# Shaping a minibinder against a Psychroserpens peroxiredoxin

The target is a peroxiredoxin family protein from Psychroserpens, or possibly one domain of it.

Target sequence: MKKHHAILTLILCFTLHLSFGQNEANKTYTKEEMAEFQANYKAKKKKEKAARKGLEGTTLTELSFEDIDGNKHTYESLKGKVVVMNFWFIHCKPCVAEIPDLNKLKAEFKNKDVAFFAVALDSKASLDKFLEKTTFDFTIIPNGRVLARDLKIPHYPYNVILDKKGKLQYVSDVLSFNIMNRLKRKINGVLKR

The starting binder, 63 residues long: MTEREFLEWAIEEIDKFDGKEWKEQGGTPSEALDLDNPKERRFMRNYVHYVLDPTLPPSSLFQ

Co-folded model of the target and the binder:
């Protein structure tokens, strides 16, 4: 009985110790690691592009979703506005950490033709509870798993932008601490067109 | 090479490989990252490890 817990505990301790000990600031890097970085980065980008093939740059004429208040949003009702869709879920720690910055981003565009949606994987009931403790100024879309699947969202958090004609663009967030600047520049770029 | 040198090299490699796509989406990593800022340096270190280790999930970027 206790032997199984002790073995599991020891294995867990060893794996956690190794993980935490690998990020020393004094580490040196090799030519092999340079080559590995180049190969792995290229493979990751190729995989991401392949997942999006056939969707990026298309016009989403069948777009339809309902927000947490029961209001319907469609391609036709959104046409003429730039649309920002943030894909997230309640237990996504990096998603939740971004919310204050997302609120600031939206505030910068309050008098512009930009609609901001936070597409959550979670149910309305879970979101109602979460939003009692958290201010999220985006229009909240519950039950977003189907939409995320249809748009080939590869990970969370993730952002896409529709231009004023509903043309889809994926916004890379691989360097997410700067994602708000990238979103702002992209929004401004498509607003001017 | 040192960590600082590797991070600078990695940023340049990303710029070379993806710079046009990044520019279309609002700027390149070399335009966006300041390695003298400790939080940005830690993020870039985490990113390098995320690329080098295919078993790491995207959430590792925020550790």
């Amino acid at each position: 009985m206790k032997k199984h817990h002790a073995i599991l505990t020891l294995i867990l301790c060893f794996t956690l110790h190794l993980s935490f000990g690998q990020n020393e600031a004094n580490k040196t890097y090799t030519k092999e690691e340079m080559a590995e970085f180049q190969a792995n980065y290229k493979a990751k980008k190729k995989k991401e592009k392949a997942a999006r093939k056939g969707l990026e740059g298309t016009t989403l004429t069948e777009l339809s979703f309902e927000d947490i208040d029961g209001n319907k949003h469609t391609y036709e009702s959104l046409k003429g506005k730039v649309v920002v869709m943030n894909f997230w879920f309640i237990h996504c720690k990096p998603c939740v950490a971004e919310i204050p910055d997302l609120n600031k981003l939206k505030a910068e565009f309050k008098n512009k033709d930009v609609a901001f949606f936070a597409v959550a994987l979670d149910s309305k009931a879970s979101l109602d509870k979460f939003l009692e403790k958290t201010t999220f100024d985006f229009t909240i879309i519950p039950n977003g798993r189907v939409l995320a699947r249809d748009l080939k969202i590869p990970h969370y958090p993730y952002n896409v932008i529709l231009d004023k004609k509903g043309k889809l663009q994926y916004v890379s967030d691989v360097l997410s601490f700067n994602i708000m600047n990238r979103l702002k520049r992209k929004i401004n770029g498509v607003l001017k067109r | 090479m040192t960590e600082r040198e590797f991070l600078e090299w990695a940023i340049e490699e990303i710029d070379k490989f993806d710079g046009k796509e990044w520019k279309e989406q609002g700027g390149t990593p070399s335009e966006a990252l300041d390695l003298d800022n400790p939080k940005e340096r830690r993020f870039m270190r985490n990113y390098v490890h995320y690329v080098l280790d295919p078993t790491l999930p995207p959430s590792s970027l925020f550790q």

The site includes a target helix bearing Met34, Phe37 and Tyr41, with Tyr29 just before it. It also takes in loops around His155 and Leu175, and a helix carrying Phe177, Arg182 and Arg185.

All structures and binding changes here come from a prediction model and its scoring of the interface, not from measurement. Each mutant is made from and compared with the incumbent, the best design so far.

## Mutant 1

What does glutamine in place of the binder's Gly26 do?

Prediction: The swap is expected to hurt badly. This loop glycine's backbone hydrogen-bonds to target Arg185, whereas glutamine finds no lasting partner. The binder shifts and loses its salt bridges to target Lys49. The loop may need a backbone shape that glycine adopts most easily.

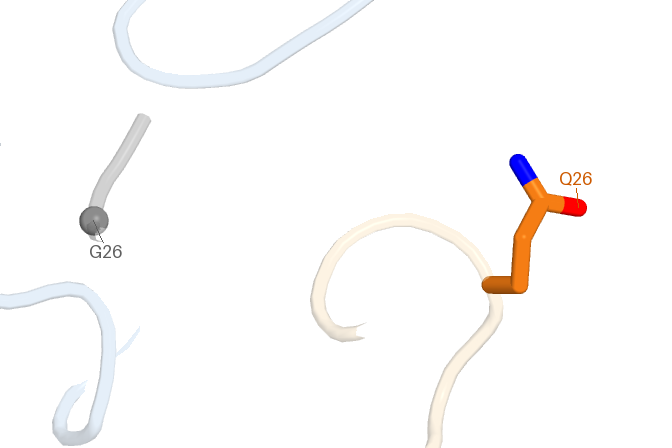
Glutamine (orange) in place of Gly26 (gray), with the old binder laid onto the new pose; target residues, blue in close-ups, are too distant to appear. In every panel, a dashed line is a polar contact in that particular model; the text follows the consensus of the predictions, so the two can differ.

## Mutant 2

How does leucine fare in place of Trp22, in the binder's second helix?

Prediction: By the score, it is about level with the incumbent, which stays. Tryptophan rests against target Leu175 and Arg182, which the smaller leucine only grazes. A new backbone hydrogen bond from binder Gly27 to that arginine may compensate.

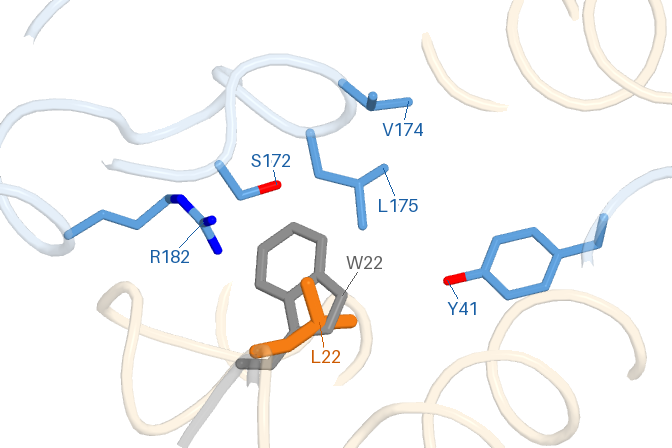
Leucine in place of Trp22, near target Tyr41, Leu175 and Arg182.

## Mutant 3

What follows from isoleucine in place of Glu3, in the binder's first helix?

Prediction: Modelled binding is much weaker. Glutamate lies against target Tyr29 and shares a backbone hydrogen bond with target Lys27. The mutant cannot be placed reliably, so its contacts are unknown. A branched, nonpolar side chain may suit the start of this helix poorly.

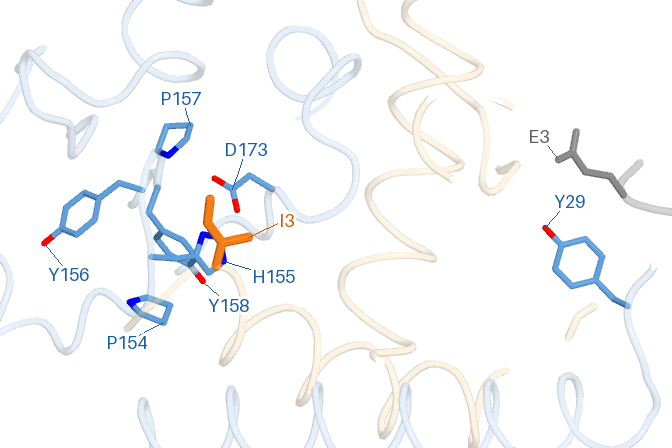
Isoleucine in place of Glu3, with the mutant laid onto the earlier pose and target Tyr29, His155 and Tyr156 drawn.

## Mutant 4

What about tryptophan in place of Phe43, in the binder's third helix?

Prediction: Little change is expected, and the swap is not kept. Phenylalanine meets target Leu175 and Phe177, while tryptophan meets Ser176 and Phe177. The larger ring seems merely to trade neighbours.

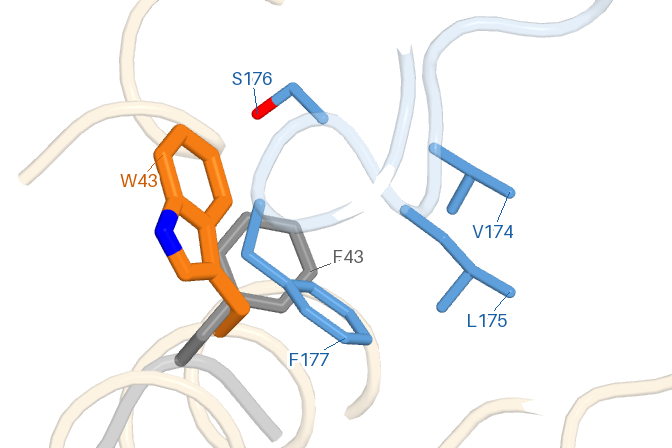
Tryptophan in place of Phe43, beside target Leu175, Ser176 and Phe177.

## Mutant 5

How does the binder respond to tryptophan in place of its loop residue Gly27?

Prediction: Computed binding hardly moves, so glycine remains. It only brushes target Arg185, whereas tryptophan settles against target Asn178. Losses elsewhere, including binder Phe43's contact with target Phe177, may cancel that gain.

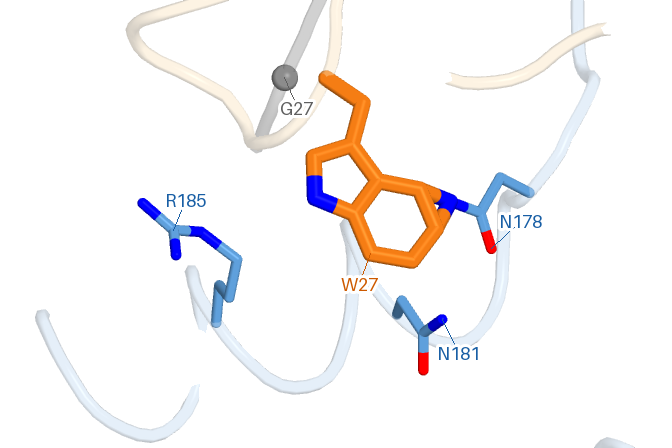
Tryptophan in place of Gly27, with target Asn178, Asn181 and Arg185.

## Mutant 6

What happens with leucine in place of Trp9, in the binder's first helix?

Prediction: This mutant is far inferior by the score. Tryptophan's broad ring spans target Met34, Phe37 and Gln38. With leucine, no dependable binding arrangement emerges, so the contacts cannot show whether losing that coverage is the cause.

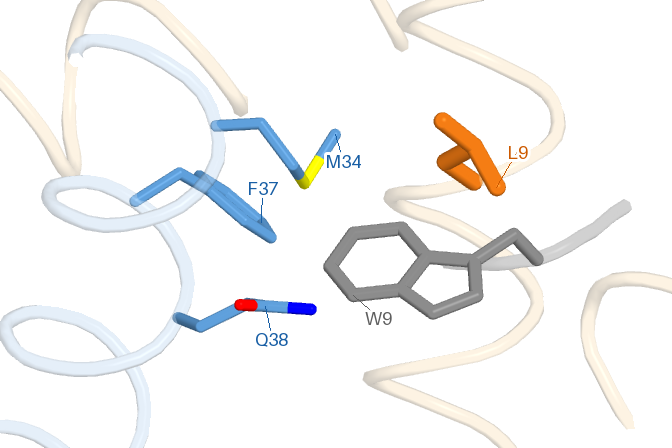
Leucine in place of Trp9, with target Met34, Phe37 and Gln38.

## Mutant 7

What is the effect of tyrosine in place of Val51, in the binder's third helix?

Prediction: The swap is expected to hurt. Valine nestles among target Phe37, Asn40 and Tyr41. Tyrosine keeps the aromatic neighbours and the backbone hydrogen bond to Asn40, but its packing moves from Asn40 to target Lys44. The binder shifts and its Tyr47 leaves target Leu175, suggesting that the ring is too bulky here.

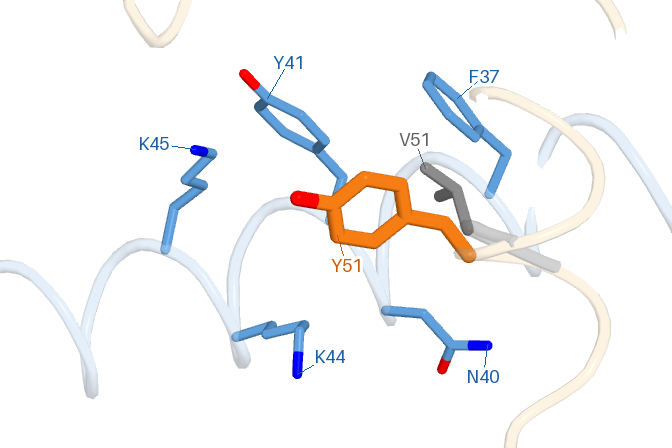
Tyrosine in place of Val51, among target Phe37, Asn40, Tyr41 and Lys44.

## Mutant 8

How does histidine do in place of Phe62, in the binder's fourth helix?

Prediction: It roughly ties with the incumbent by the score and is set aside. Either flat ring can lie against target Pro94, which may explain the tolerance. Salt bridges to target Lys49 disappear at no evident net cost.

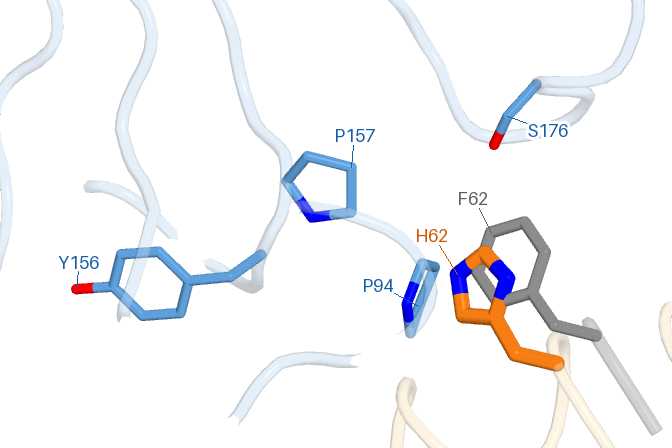
Histidine in place of Phe62, near target Pro94, Tyr156 and Pro157.

## Mutant 9

What comes of alanine in place of Phe43, in the binder's third helix?

Prediction: Modelled binding is stronger, and this mutant becomes the incumbent. Alanine gives up target Leu175 but still touches Phe177, while binder Phe62 gains target Pro157. The salt bridges to target Lys49 are lost. Since tryptophan is neutral here, a ring seems tolerated but unnecessary, and a methyl group may let nearby residues settle closer.

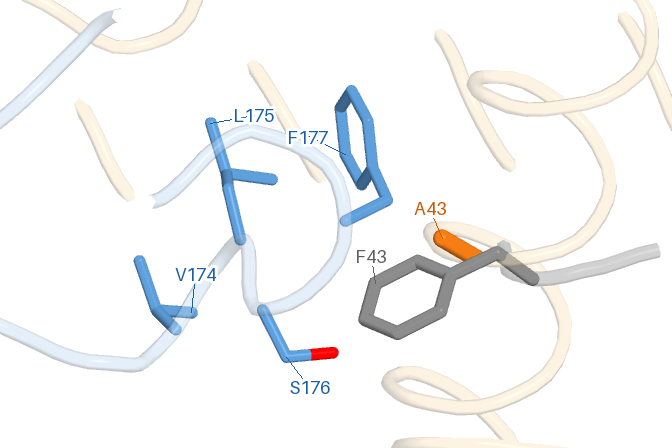
Alanine in place of Phe43, beside target Leu175, Ser176 and Phe177.

## Mutant 10

What does arginine in place of Glu13 do in the binder's first helix?

Prediction: The swap is expected to make little difference and is dropped. Glutamate hydrogen-bonds to target Gln38, which arginine scarcely reaches. That bond may matter little, or a new salt bridge from binder Glu21 to target Lys45 may offset its loss.

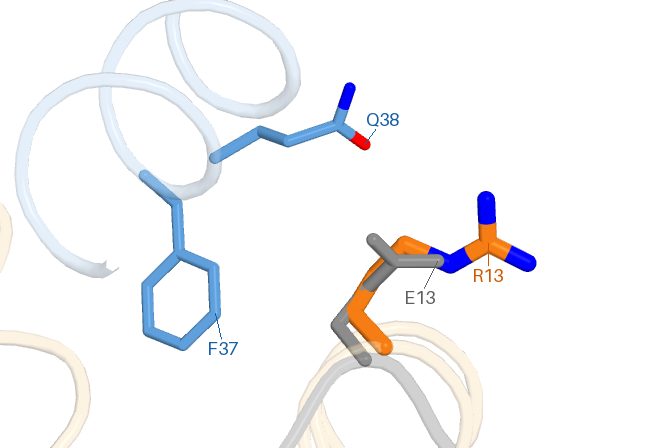
Arginine in place of Glu13, with target Phe37 and Gln38.

## Mutant 11

How does lysine fare in place of the binder's loop residue Leu33?

Prediction: Computed binding is far weaker. In the starting design, leucine leans on target Phe177; with lysine, the binder's position is too uncertain to assign contacts. A charge is probably costly to bury against this nonpolar part of the target.

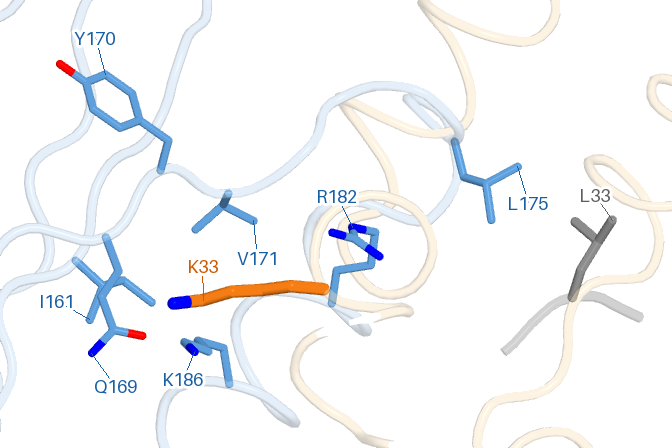
Lysine in place of Leu33, with the mutant laid onto the earlier pose and target Val171, Leu175 and Arg182 drawn.

## Mutant 12

What about phenylalanine in place of Pro58, in the binder's fourth helix?

Prediction: The swap is expected to help and is carried forward. Proline contacts target His155, while phenylalanine keeps that contact and extends to target Asp173. The ring plausibly covers more of these target loops.

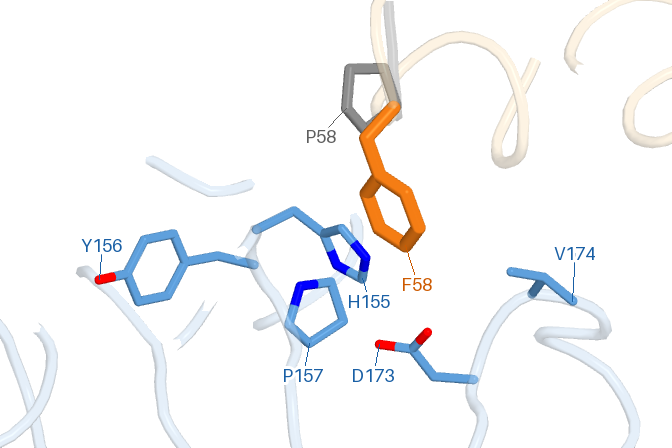
Phenylalanine in place of Pro58, near target His155, Tyr156 and Asp173.

## Mutant 13

What happens with isoleucine in place of the binder's new Phe58?

Prediction: The mutant is inferior by the score, so phenylalanine stays. Isoleucine holds target His155 but loses Asp173, and backbone hydrogen bonds from the binder's second helix to target Arg182 and Lys186 also go. With proline and isoleucine both behind phenylalanine, the reach of a flat ring appears to matter.

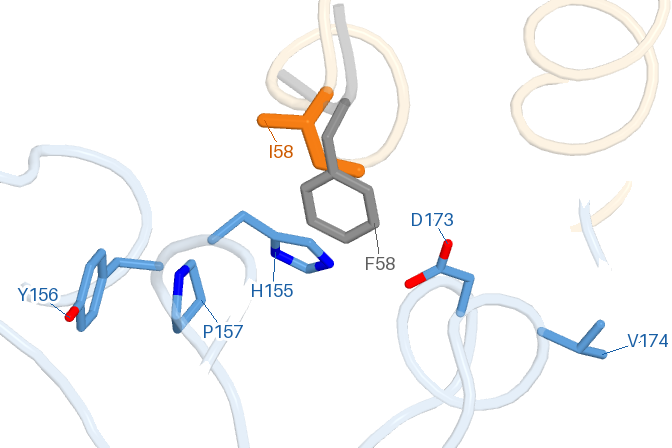
Isoleucine in place of Phe58, near target His155, Tyr156 and Asp173.

## Mutant 14

What follows from isoleucine in place of the binder's loop residue Ala32?

Prediction: Stronger binding is expected, making this the new incumbent. Alanine only skims target Phe177 and Asn178. Isoleucine presses against target Arg182 and Arg185, and binder Leu33 gains target Leu175. Arginine has a hydrocarbon stretch below its charged tip, which likely suits the larger nonpolar side chain.

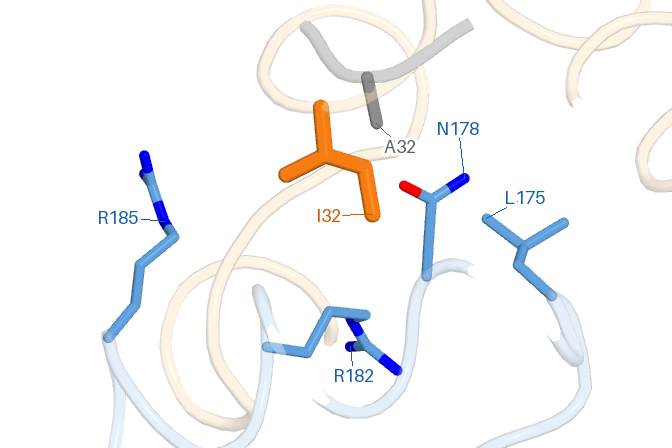
Isoleucine in place of Ala32, with target Leu175, Arg182 and Arg185.

## Mutant 15

How does lysine do in place of Trp9, in the binder's first helix?

Prediction: Modelled binding is essentially unchanged, and tryptophan is retained. Lysine keeps target Met34 but loses Phe37 and Gln38, so the large ring seems dispensable in this incumbent. The contacts do not explain why leucine fares so much worse, though that swap is made in the starting design.

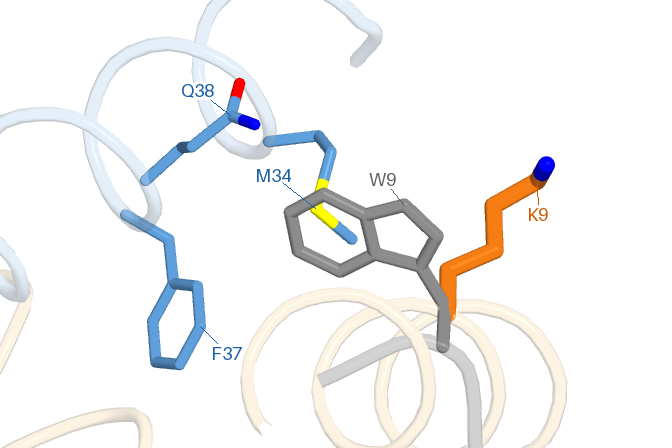
Lysine in place of Trp9, with target Met34, Phe37 and Gln38.

## Mutant 16

What is the effect of methionine in place of His49, in the binder's third helix?

Prediction: It is expected neither to help nor to hurt, and the incumbent stands. Histidine hydrogen-bonds to target Tyr29, while methionine makes only glancing contact with it. That bond apparently contributes little.

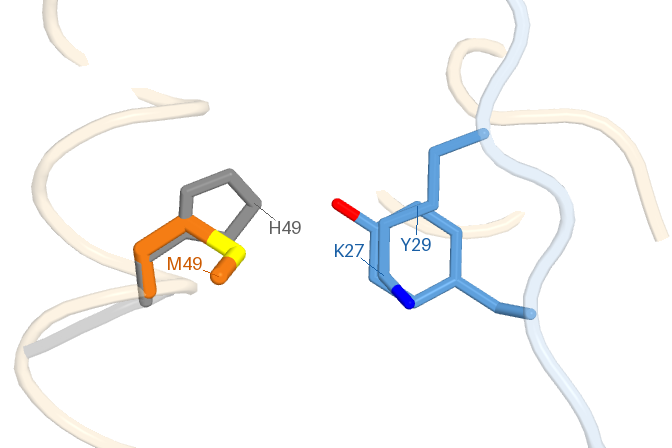
Methionine in place of His49, near target Lys27 and Tyr29.

## Mutant 17

What comes of phenylalanine in place of Gln25, in the binder's second helix?

Prediction: The designs are about even by the score, so glutamine stays. Its side chain lies along target Tyr170 and Val171, whereas phenylalanine turns to target Arg182 and Lys186. Both keep the backbone hydrogen bond to Arg182, and the packing surfaces may be of similar worth.

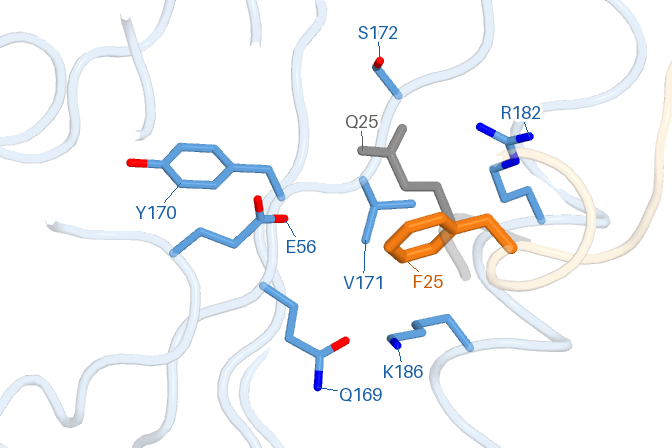
Phenylalanine in place of Gln25, among target Tyr170, Val171, Arg182 and Lys186.

## Mutant 18

How does the binder respond to glycine in place of its loop residue Pro54?

Prediction: Much weaker binding is expected, and the swap is rejected. Proline lightly touches target Asn40 and glycine has no persistent contact, which hardly explains so large a drop. Proline's rigidity may hold the loop between the third and fourth helices in shape.

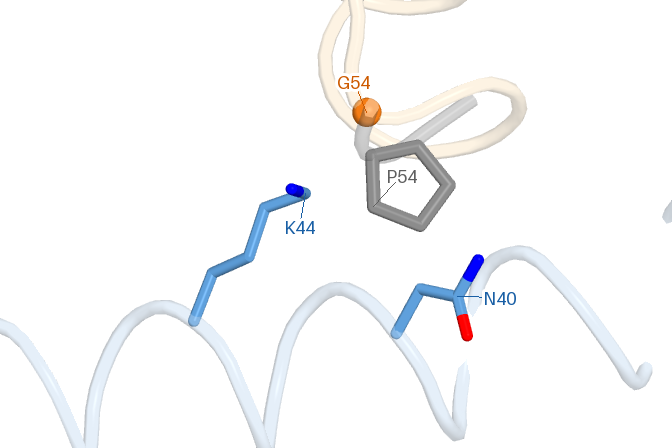
Glycine in place of Pro54, near target Asn40 and Lys44.

## What does this target want from a binder?

The best design carries alanine in place of Phe43, phenylalanine in place of Pro58 and isoleucine in place of Ala32. Its predicted binding is far stronger than the starting design's, and its interface is modelled with confidence.

Final sequence: MTEREFLEWAIEEIDKFDGKEWKEQGGTPSEILDLDNPKERRAMRNYVHYVLDPTLPFSSLFQ

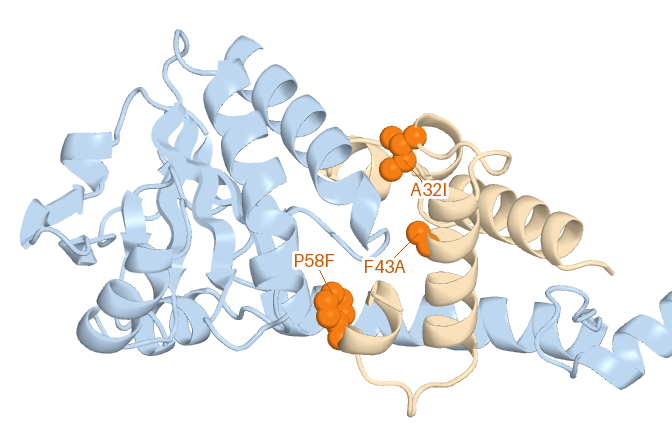
The whole final complex, with the target pale blue, the binder pale orange and side chains that differ from the start as orange spheres.

The predictions favor a broad, largely nonpolar interface. Binder Phe6, Trp9, Ile14, Val51 and Leu52 cover the target helix around Met34, Phe37 and Tyr41, while binder Trp22 and Tyr47 bridge from Tyr41 to target Leu175. The computed gains come from a small side chain at binder position 43 beside target Phe177, an aromatic ring at 58 against target His155, and a larger aliphatic group at 32 along target Arg182 and Arg185. Binder positions 13, 22, 25, 27, 49 and 62 tolerate the swaps tried.

The predictions also favor keeping binder Gly26 and Pro54, probably for loop shape, and a compact residue at 51. They disfavor lysine at 33, isoleucine at 3 and, at least in the starting design, leucine at 9.